# Reshaping an antibody interface against a Serratia ANR regulator

The target is an ANR family transcriptional regulator from Serratia, possibly just one domain of it.

Target sequence: MNLSPYMLNAIQAAKFEKAGQLDLAATFWRQASAVAVKLVNREWADRRADRCDKRRTLSTRYEAWRQKAAAEKEAKKMAEALGNHINKTTSGER

The binder is an antibody Fv, numbered sequentially along each chain.

Starting design: VH: DVQLQESGPGLVKPSQSLSLTCTVTGYSITRAYSQNWIRQFPGNKLEWMGYIRLSGSTFYNPSLKSRISITRDTSKNQFFLQLNSVTTEDTATYYCAIVVGYDDYWGQGTLVTVSA VL: DIVLTQSPTIMSVSPGEKVTLTCSASSSVFSSFMYWYQQKPGSSPKVWIYSTSNLASGVPARFSGSGSGTSYSLTISSMEAEDAASYFCLQRFSDQYTFGGGTKLELK

Structure prediction before any mutation:
């Protein structure tokens, strides 16, 4: 095998990153960083791993935000529907 | 020659904070992949507490996340552990370590006893 | 969360015998992330085998490592007195390092 330990891990990291498996990608980038001989490669791989984690966190946060926004919208619709019903059935009473 | 030395109080009272310093000589911590704290309990079980990476980002064992802080001072080539609200369950030998490639360099460890 | 189980907790072996230490993971792990540490009394742990099968610098050739998925092992082809130590498996994944409980290897 003629590939450096850095390149072996970096190739795996890139493969999983392209496939969207960001946990695996970040782990392989961090292992590449740990075994890199050159400081520039260590720094680059570490930043790449952090990018994978940030992408994963943003995706999860975005999905949570969408679900919360949808739930809030449904709650508002229900409150408006109840208010309209009450107004329709109680207007003219009192 | 790369050497790591833990320092700090060996006795801490319950509910107080444990603070340790790792002093590194022979290697710049800015060139290591990470700076790490590990502890070993009576009975020899090892626990990875957390680390600070080259970028300055920190990662902590979830079992400790609300109590632990790892920081560093790159100008002094030192990094630090703070563990808050300790109990007797935190009695352990504490190691600092840096990861360099597939190898790592550990300090000799310091026993911290949490006792009234 | 991955749990690494090492058994037995203590193993006594005669000089010259083949030794196999095992590490079982609660779910499948990548072999690239599996490490073994050796620790002698009074000393800090040392990386002994990295990425399942690669010997750390200075580790005698009688040591070997293997495994995949949930099952990993460290083998000593012929036990020497200096091999008496505690051995821990470790998995690195997603910024978390998970240690096995360790096996203390004693010379009988």
């Amino acid at each position: 095998m003629n590939l450096s330990p850095y390149m072996l891990n970096a190739i795996q990291a890139a493969k999983f990153e392209k496939a969207g498996q960001l946990d695996l990608a970040a782990t392989f980038w961090r292992q590449a960083s740990a075994v890199a001989v050159k400081l520039v490669n260590r720094e680059w791989a570490d930043r790449r791993a952090d990018r994978c984690d940030k992408r994963r966190t943003l995706s999860t946060r975005y999905e949570a935000w969408r679900q919360k926004a949808a739930a809030e919208k449904e709650a508002k619709k229900m409150a408006e529907a109840l208010g309209n019903h009450i107004n329709k059935t109680t207007s003219g009473e009192r | 020659d790369v050497q790591l030395q833990e320092s700090g109080p060996g006795l801490v009272k319950p509910s107080q904070s444990l603070s340790l310093t790792c002093t590194v000589t022979g290697y710049s911590i800015t060139r290591a992949y990470s700076q790490n704290w590990i502890r070993q309990f009576p009975g020899n079980k090892l626990e990875w507490m957390g680390y600070i990476r080259l970028s300055g980002s920190t990662f902590y064992n979830p079992s400790l996340k609300s109590r632990i802080s790892i920081t560093r001072d790159t100008s002094k080539n030192q990094f630090f552990l703070q563990l808050n609200s300790v109990t007797t369950e935190d009695t352990a030998t504490y190691y600092c370590a840096i990861v360099v490639g597939y190898d790592d360099y550990w300090g000799q460890g310091t026993l911290v006893t949490v006792s009234a | 969360d991955i749990v690494l189980t090492q058994s037995p907790t203590i193993m006594s072996v005669s000089p010259g015998e083949k030794v196999t230490l095992t590490c079982s993971a609660s779910s499948s792990v990548f072999s690239s992330f599996m490490y073994w540490y050796q620790q002698k009394p009074g000393s800090s742990p040392k990386v002994w085998i990295y990425s399942t099968s690669n010997l750390a610098s200075g580790v005698p050739a009688r040591f070997s490592g293997s495994g995949s998925g949930t099952s990993y092992s460290l083998t000593i082809s012929s036990m020497e007195a200096e091999d008496a130590a505690s051995y821990f498996c470790l998995q690195r994944f997603s910024d978390q390092y998970t240690f096995g409980g360790g096996t203390k290897l004693e010379l009988k």

All structures here are computed, so read every effect on binding as a prediction rather than a measurement.

At the start, light-chain F30, F33 and F93 cover a helical patch around target L24, T27 and F28. Heavy-chain Y33 lies against target R30, S33 and A34, while heavy-chain R53 forms salt bridges with target D46 and D50. Each candidate is built from, and compared with, the best design so far, called the incumbent.

## 1. Heavy-chain R31D and Y51F

Heavy-chain R31, in CDR-H1, has a backbone hydrogen bond with target R42; Y51, in CDR-H2, grazes target R30. If you make these mutations, predicted binding goes up sharply, and this candidate becomes the incumbent.

The pose shifts. Heavy-chain D31 keeps the bond, A32 and Y33 join it in engaging target R42, and F51 has no steady contact. Heavy-chain R53 loses target D50 but escapes the like charge of R30 and hydrogen-bonds to S33. Less repulsion between arginines may explain the gain, though neither mutation is tested alone.

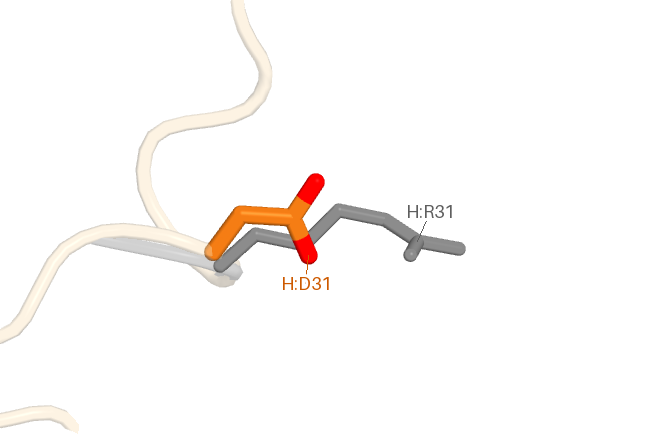
Heavy-chain R31D with the old binder laid onto the new pose, the old side chain gray and the new orange; target residues, otherwise blue, are too distant to draw. Dashes in these pictures mark polar contacts in a single prediction; the discussion ignores those that don't recur across predictions.

## 2. Heavy-chain Y33H and G101L

Heavy-chain Y33, in CDR-H1, now rests on target S33, A34 and R42; G101, in CDR-H3, skims target A34 through V37. In the model, these mutations seem strongly unfavorable to binding.

Heavy-chain L101 takes over target A34 from H33, the pose shifts, and the salt bridge to target D46 disappears. Added bulk or a smaller ring may unseat the heavy chain.

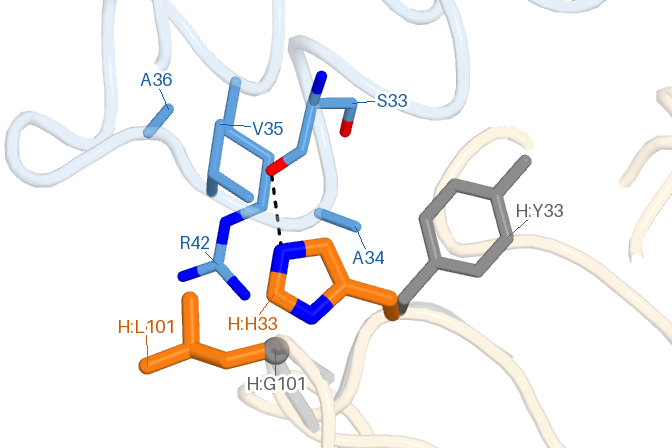
Heavy-chain Y33H and G101L near target S33, A34 and R42, with the old binder laid onto the new pose.

## 3. Heavy-chain D31V and light-chain F93S

Heavy-chain D31 bonds to target R42, and light-chain F93, in CDR-L3, leans on target T27. The prediction is that the mutations make the antibody bind far worse.

Valine preserves the backbone bond, while serine only brushes target Q31. Losing a negative charge near an arginine, or losing nonpolar surface, could be responsible.

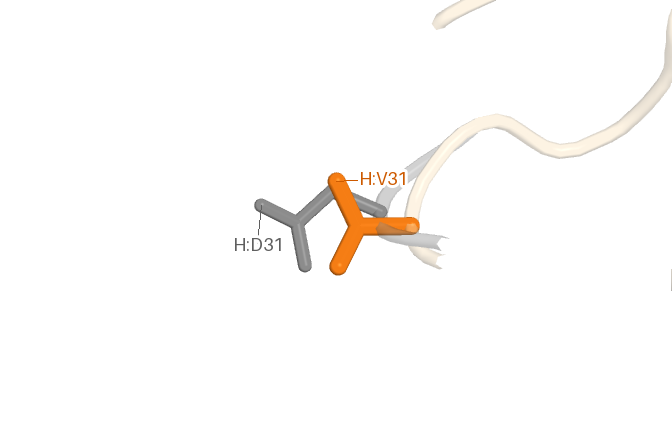
Heavy-chain D31V, with no target residue near enough to draw.

## 4. Heavy-chain Y33T and light-chain Y50M

Heavy-chain Y33 covers target S33, A34 and R42; light-chain Y50, a framework residue, meets target P5. The modelled interface is likely much worse than the incumbent's.

No reliable pose emerges, so new contacts cannot be read. Removing two aromatic rings plausibly costs too much packing.

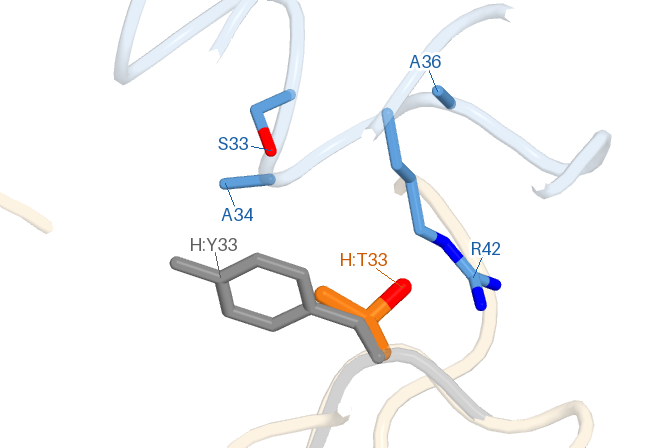
Heavy-chain Y33T laid onto the earlier pose, near target S33, A34, A36 and R42.

## 5. Light-chain F93L and S94W

In CDR-L3, light-chain F93 contacts target T27 and S94 contacts target R30. One would expect this variant to bind more tightly than the incumbent, and both mutations are carried forward.

Leucine hardly reaches the target, but tryptophan spreads across target R30 and Q31. Light-chain W94 and R92 both gain backbone hydrogen bonds with that glutamine. A broad ring against two long side chains may outweigh the hydrogen bonds lost to target S33 and N9.

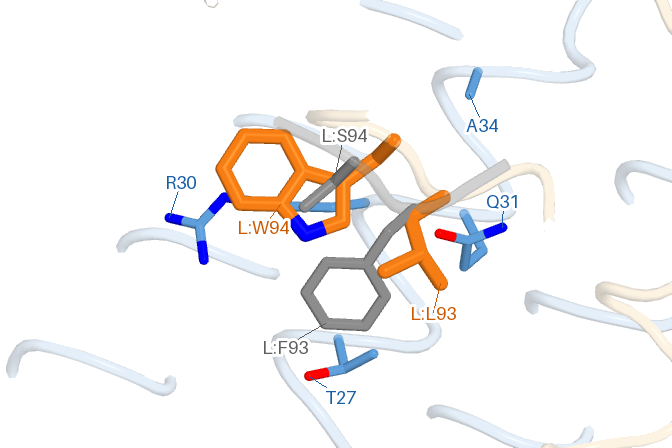
Light-chain F93L and S94W beside target T27, R30, Q31 and A34.

## 6. Light-chain L93F and W94F

Light-chain L93 grazes target Q31, while W94 covers target R30 and Q31. For this variant, predicted binding probably deteriorates.

Light-chain F93 regains target T27, and the bonds to target S33 and N9 return, but light-chain F94 loses both packing and bonding with target Q31. This suggests that engaging the glutamine matters more than those recovered contacts.

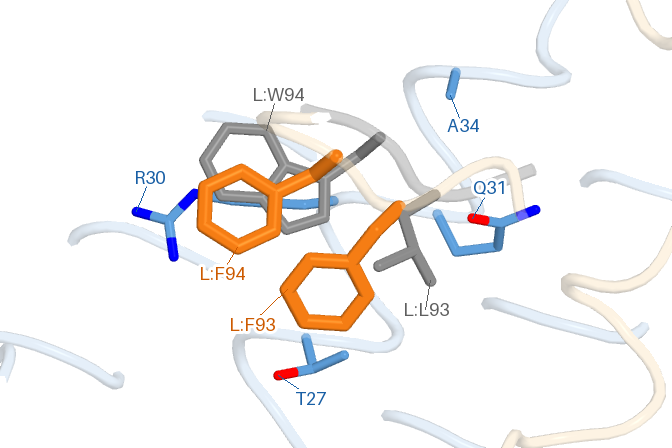
Light-chain L93F and W94F beside target T27, R30, Q31 and A34.

## 7. Heavy-chain G101E and light-chain S32L

Heavy-chain G101 skims target A34 through V37; light-chain S32, in CDR-L1, lightly touches target N9 and F28. If you enlarge both this way, computed binding goes down.

Glutamate now meets target V37, and leucine meets target L8, N9 and F28. The added contacts do not explain the loss, although placing a charge against valine may be costly.

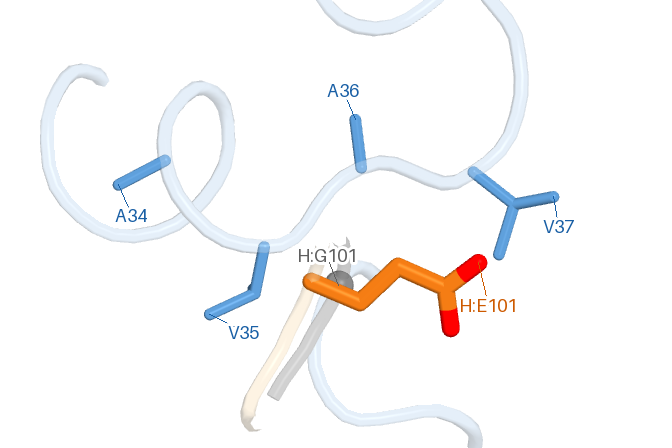
Heavy-chain G101E beside target A34, V35, A36 and V37.

## 8. Heavy-chain R53S and light-chain W94F

Heavy-chain R53, in CDR-H2, pairs with target D46; light-chain W94 lies over target R30 and Q31. Placed in the incumbent, these mutations appear unfavorable to predicted binding.

This time phenylalanine keeps the tryptophan's contacts. Serine finds no steady partner, and heavy-chain A32 and Y33 release target R42. That points toward the missing salt bridge, without isolating it.

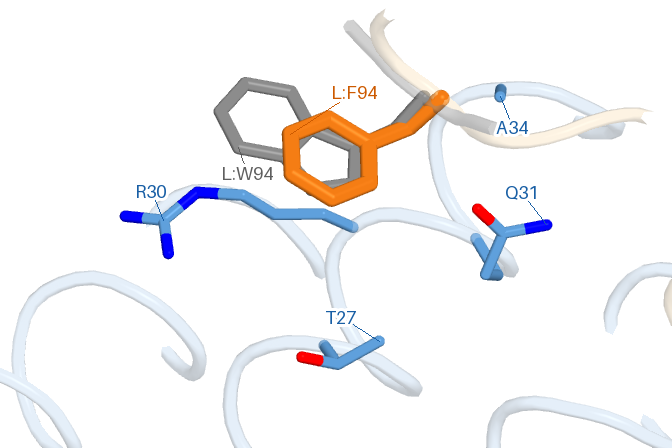
Light-chain W94F beside target T27, R30, Q31 and A34.

## 9. Light-chain F33Y and Y35R

In CDR-L1, light-chain F33 nestles against target T27, F28 and Q31, while Y35 just reaches target V35. The mutations are predicted to make the antibody bind much worse.

The pose is too uncertain to interpret. An extra hydroxyl and a positive charge may be poorly accommodated on this partly nonpolar surface.

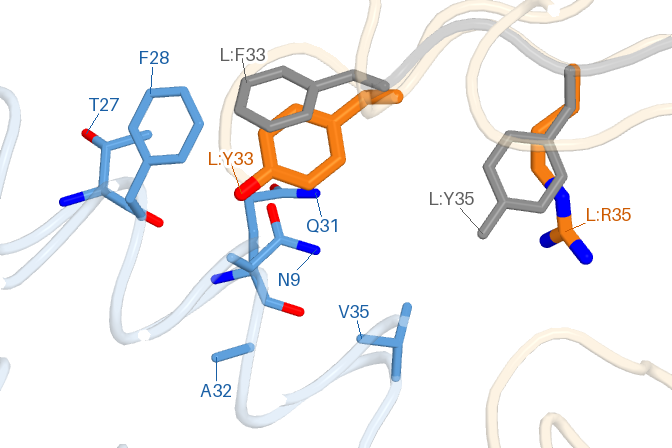
Light-chain F33Y and Y35R laid onto the earlier pose, near target T27, F28, Q31 and V35.

## 10. Heavy-chain G101P and light-chain L93W

Both old residues make only glancing contact, heavy-chain G101 with target A34 through V37 and light-chain L93 with target Q31. The computed interface is likely far poorer than the incumbent's.

Tryptophan reaches target T27 and proline brushes target P5, but the pose moves and both backbone bonds to target R42 vanish. Proline's rigidity or tryptophan's bulk could force the rearrangement.

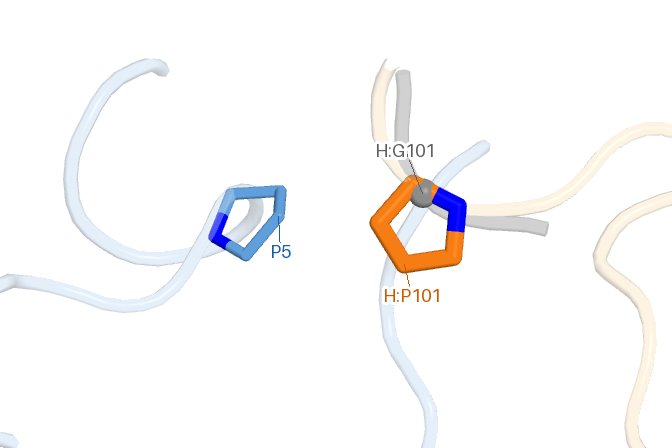
Heavy-chain G101P near target P5, with the old binder laid onto the new pose.

## 11. Heavy-chain Y33F and G101E

Heavy-chain Y33 sits on target S33, A34 and R42, with G101 alongside target A34 through V37. One would expect this variant to bind much more weakly.

In a shifted pose, phenylalanine moves to target V35 and V37, glutamate grazes target P5, and the backbone bonds to target R42 break. The tyrosine hydroxyl may help position the ring, but G101E also appears in the weaker candidate 7, so the blame cannot be divided.

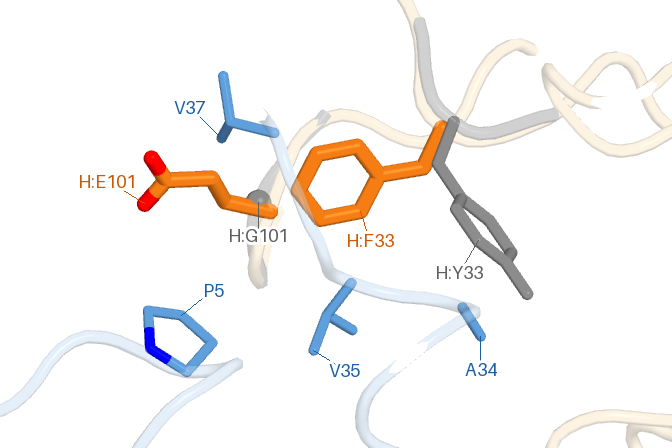
Heavy-chain Y33F and G101E near target P5, V35 and V37, with the old binder laid onto the new pose.

## 12. Heavy-chain R53E and light-chain F33H

Heavy-chain R53 bridges to target D46; light-chain F33 contacts target T27, F28 and Q31. For this variant, modelled binding probably deteriorates greatly.

Glutamate has no steady contact, as is reasonable for an acid replacing an aspartate's partner. Histidine hydrogen-bonds to target N9 and Q31 but leaves T27. The new bonds apparently cannot repay the lost charge pair and packing.

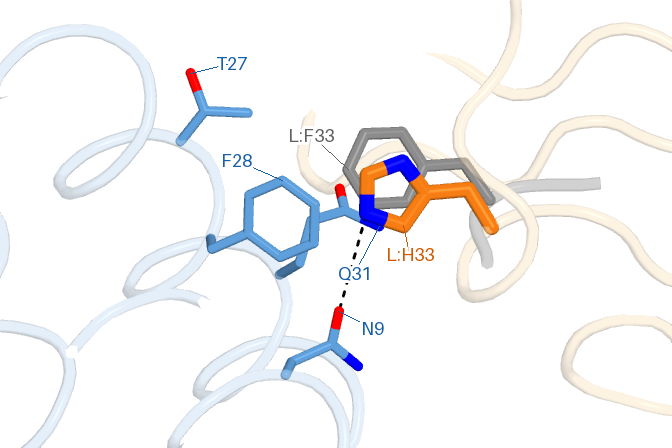
Light-chain F33H beside target N9, T27, F28 and Q31.

## 13. Heavy-chain Y33V and G101Y

These mutations remove the ring contacting target S33, A34 and R42 and add one where glycine skims target A34 through V37. The exchange seems highly unfavorable to predicted binding.

No dependable pose results. Presumably a ring in CDR-H3 cannot stand in for one in CDR-H1, and it may also crowd the target.

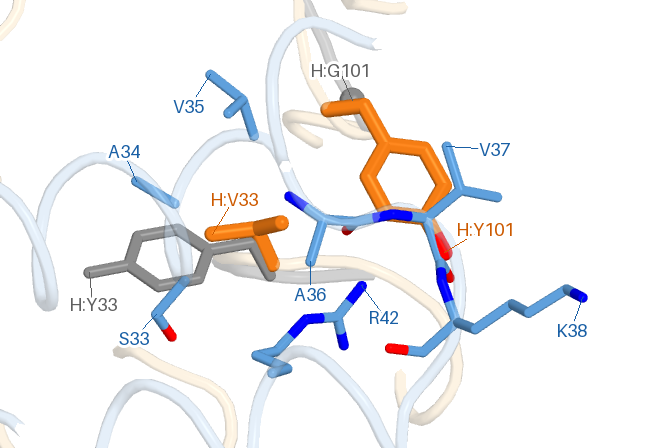
Heavy-chain Y33V and G101Y laid onto the earlier pose, near target S33 through K38 and R42.

## 14. Light-chain F33H and Y35H

Light-chain F33 presses on target T27, F28 and Q31; Y35 brushes target V35. By prediction, the two histidines make the antibody bind far worse.

Light-chain H33 again trades target T27 for bonds to N9 and Q31. Light-chain H35 lacks a steady contact, and F30 loses target L24. The patch seems to prefer nonpolar coverage to added hydrogen bonds.

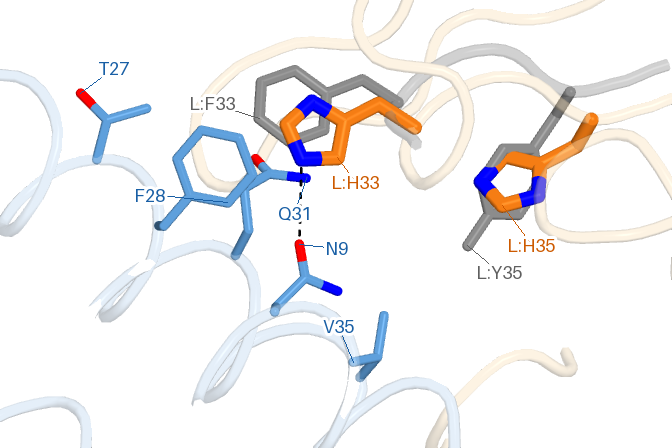
Light-chain F33H and Y35H beside target N9, T27, F28, Q31 and V35.

## 15. Heavy-chain R53S and G101D

Heavy-chain R53 pairs with target D46, and G101 lies lightly along target A34 through V37. The predicted interface is likely much worse than the incumbent's.

With no trustworthy pose, the cause is uncertain. Removing a salt bridge while adding charge beside nonpolar residues is a plausible double penalty.

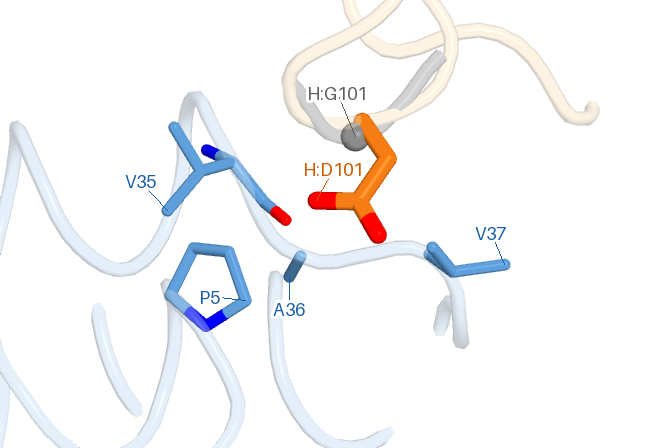
Heavy-chain G101D laid onto the earlier pose, near target P5, V35, A36 and V37.

## What this target wants from a binder

The overall best is candidate 5, carrying heavy-chain R31D and Y51F with light-chain F93L and S94W. It is predicted to bind far better than the start, with moderate confidence in its interface.

Final design: VH: DVQLQESGPGLVKPSQSLSLTCTVTGYSITDAYSQNWIRQFPGNKLEWMGFIRLSGSTFYNPSLKSRISITRDTSKNQFFLQLNSVTTEDTATYYCAIVVGYDDYWGQGTLVTVSA VL: DIVLTQSPTIMSVSPGEKVTLTCSASSSVFSSFMYWYQQKPGSSPKVWIYSTSNLASGVPARFSGSGSGTSYSLTISSMEAEDAASYFCLQRLWDQYTFGGGTKLELK

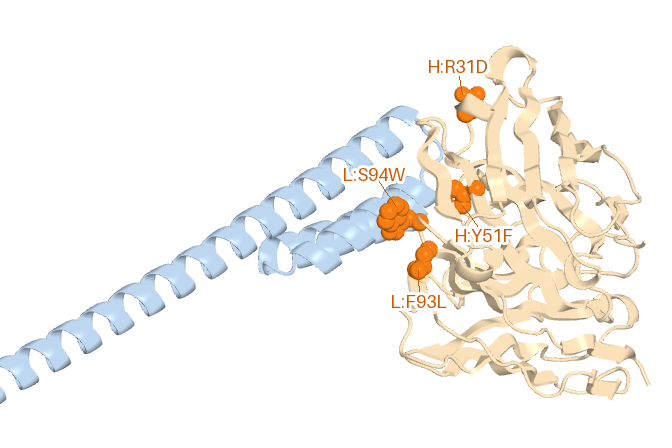
The final complex, with the target pale blue, the binder pale orange and side chains that differ from the start as orange spheres.

Because the mutations come in pairs, preferences at single positions are inferences. On the heavy chain, the predictions favor an acidic residue at 31, backbone bonds from 31 and 32 to target R42, tyrosine at 33 against target S33, A34 and R42, and a positive arginine at 53 for target D46.

On the light chain, they favor nonpolar rings at 30 and 33 over target L24, T27 and F28. They also favor leucine at 93 paired with tryptophan at 94, which covers target R30 and Q31, with backbone bonds from 92 and 94 to that glutamine.

The predictions argue against more polar rings at light-chain 33 and against replacing light-chain Y35 or heavy-chain Y33 or R53. They also favor leaving heavy-chain 101 as a small, flexible glycine: every candidate that gives it a side chain fares worse, even when it gains contacts.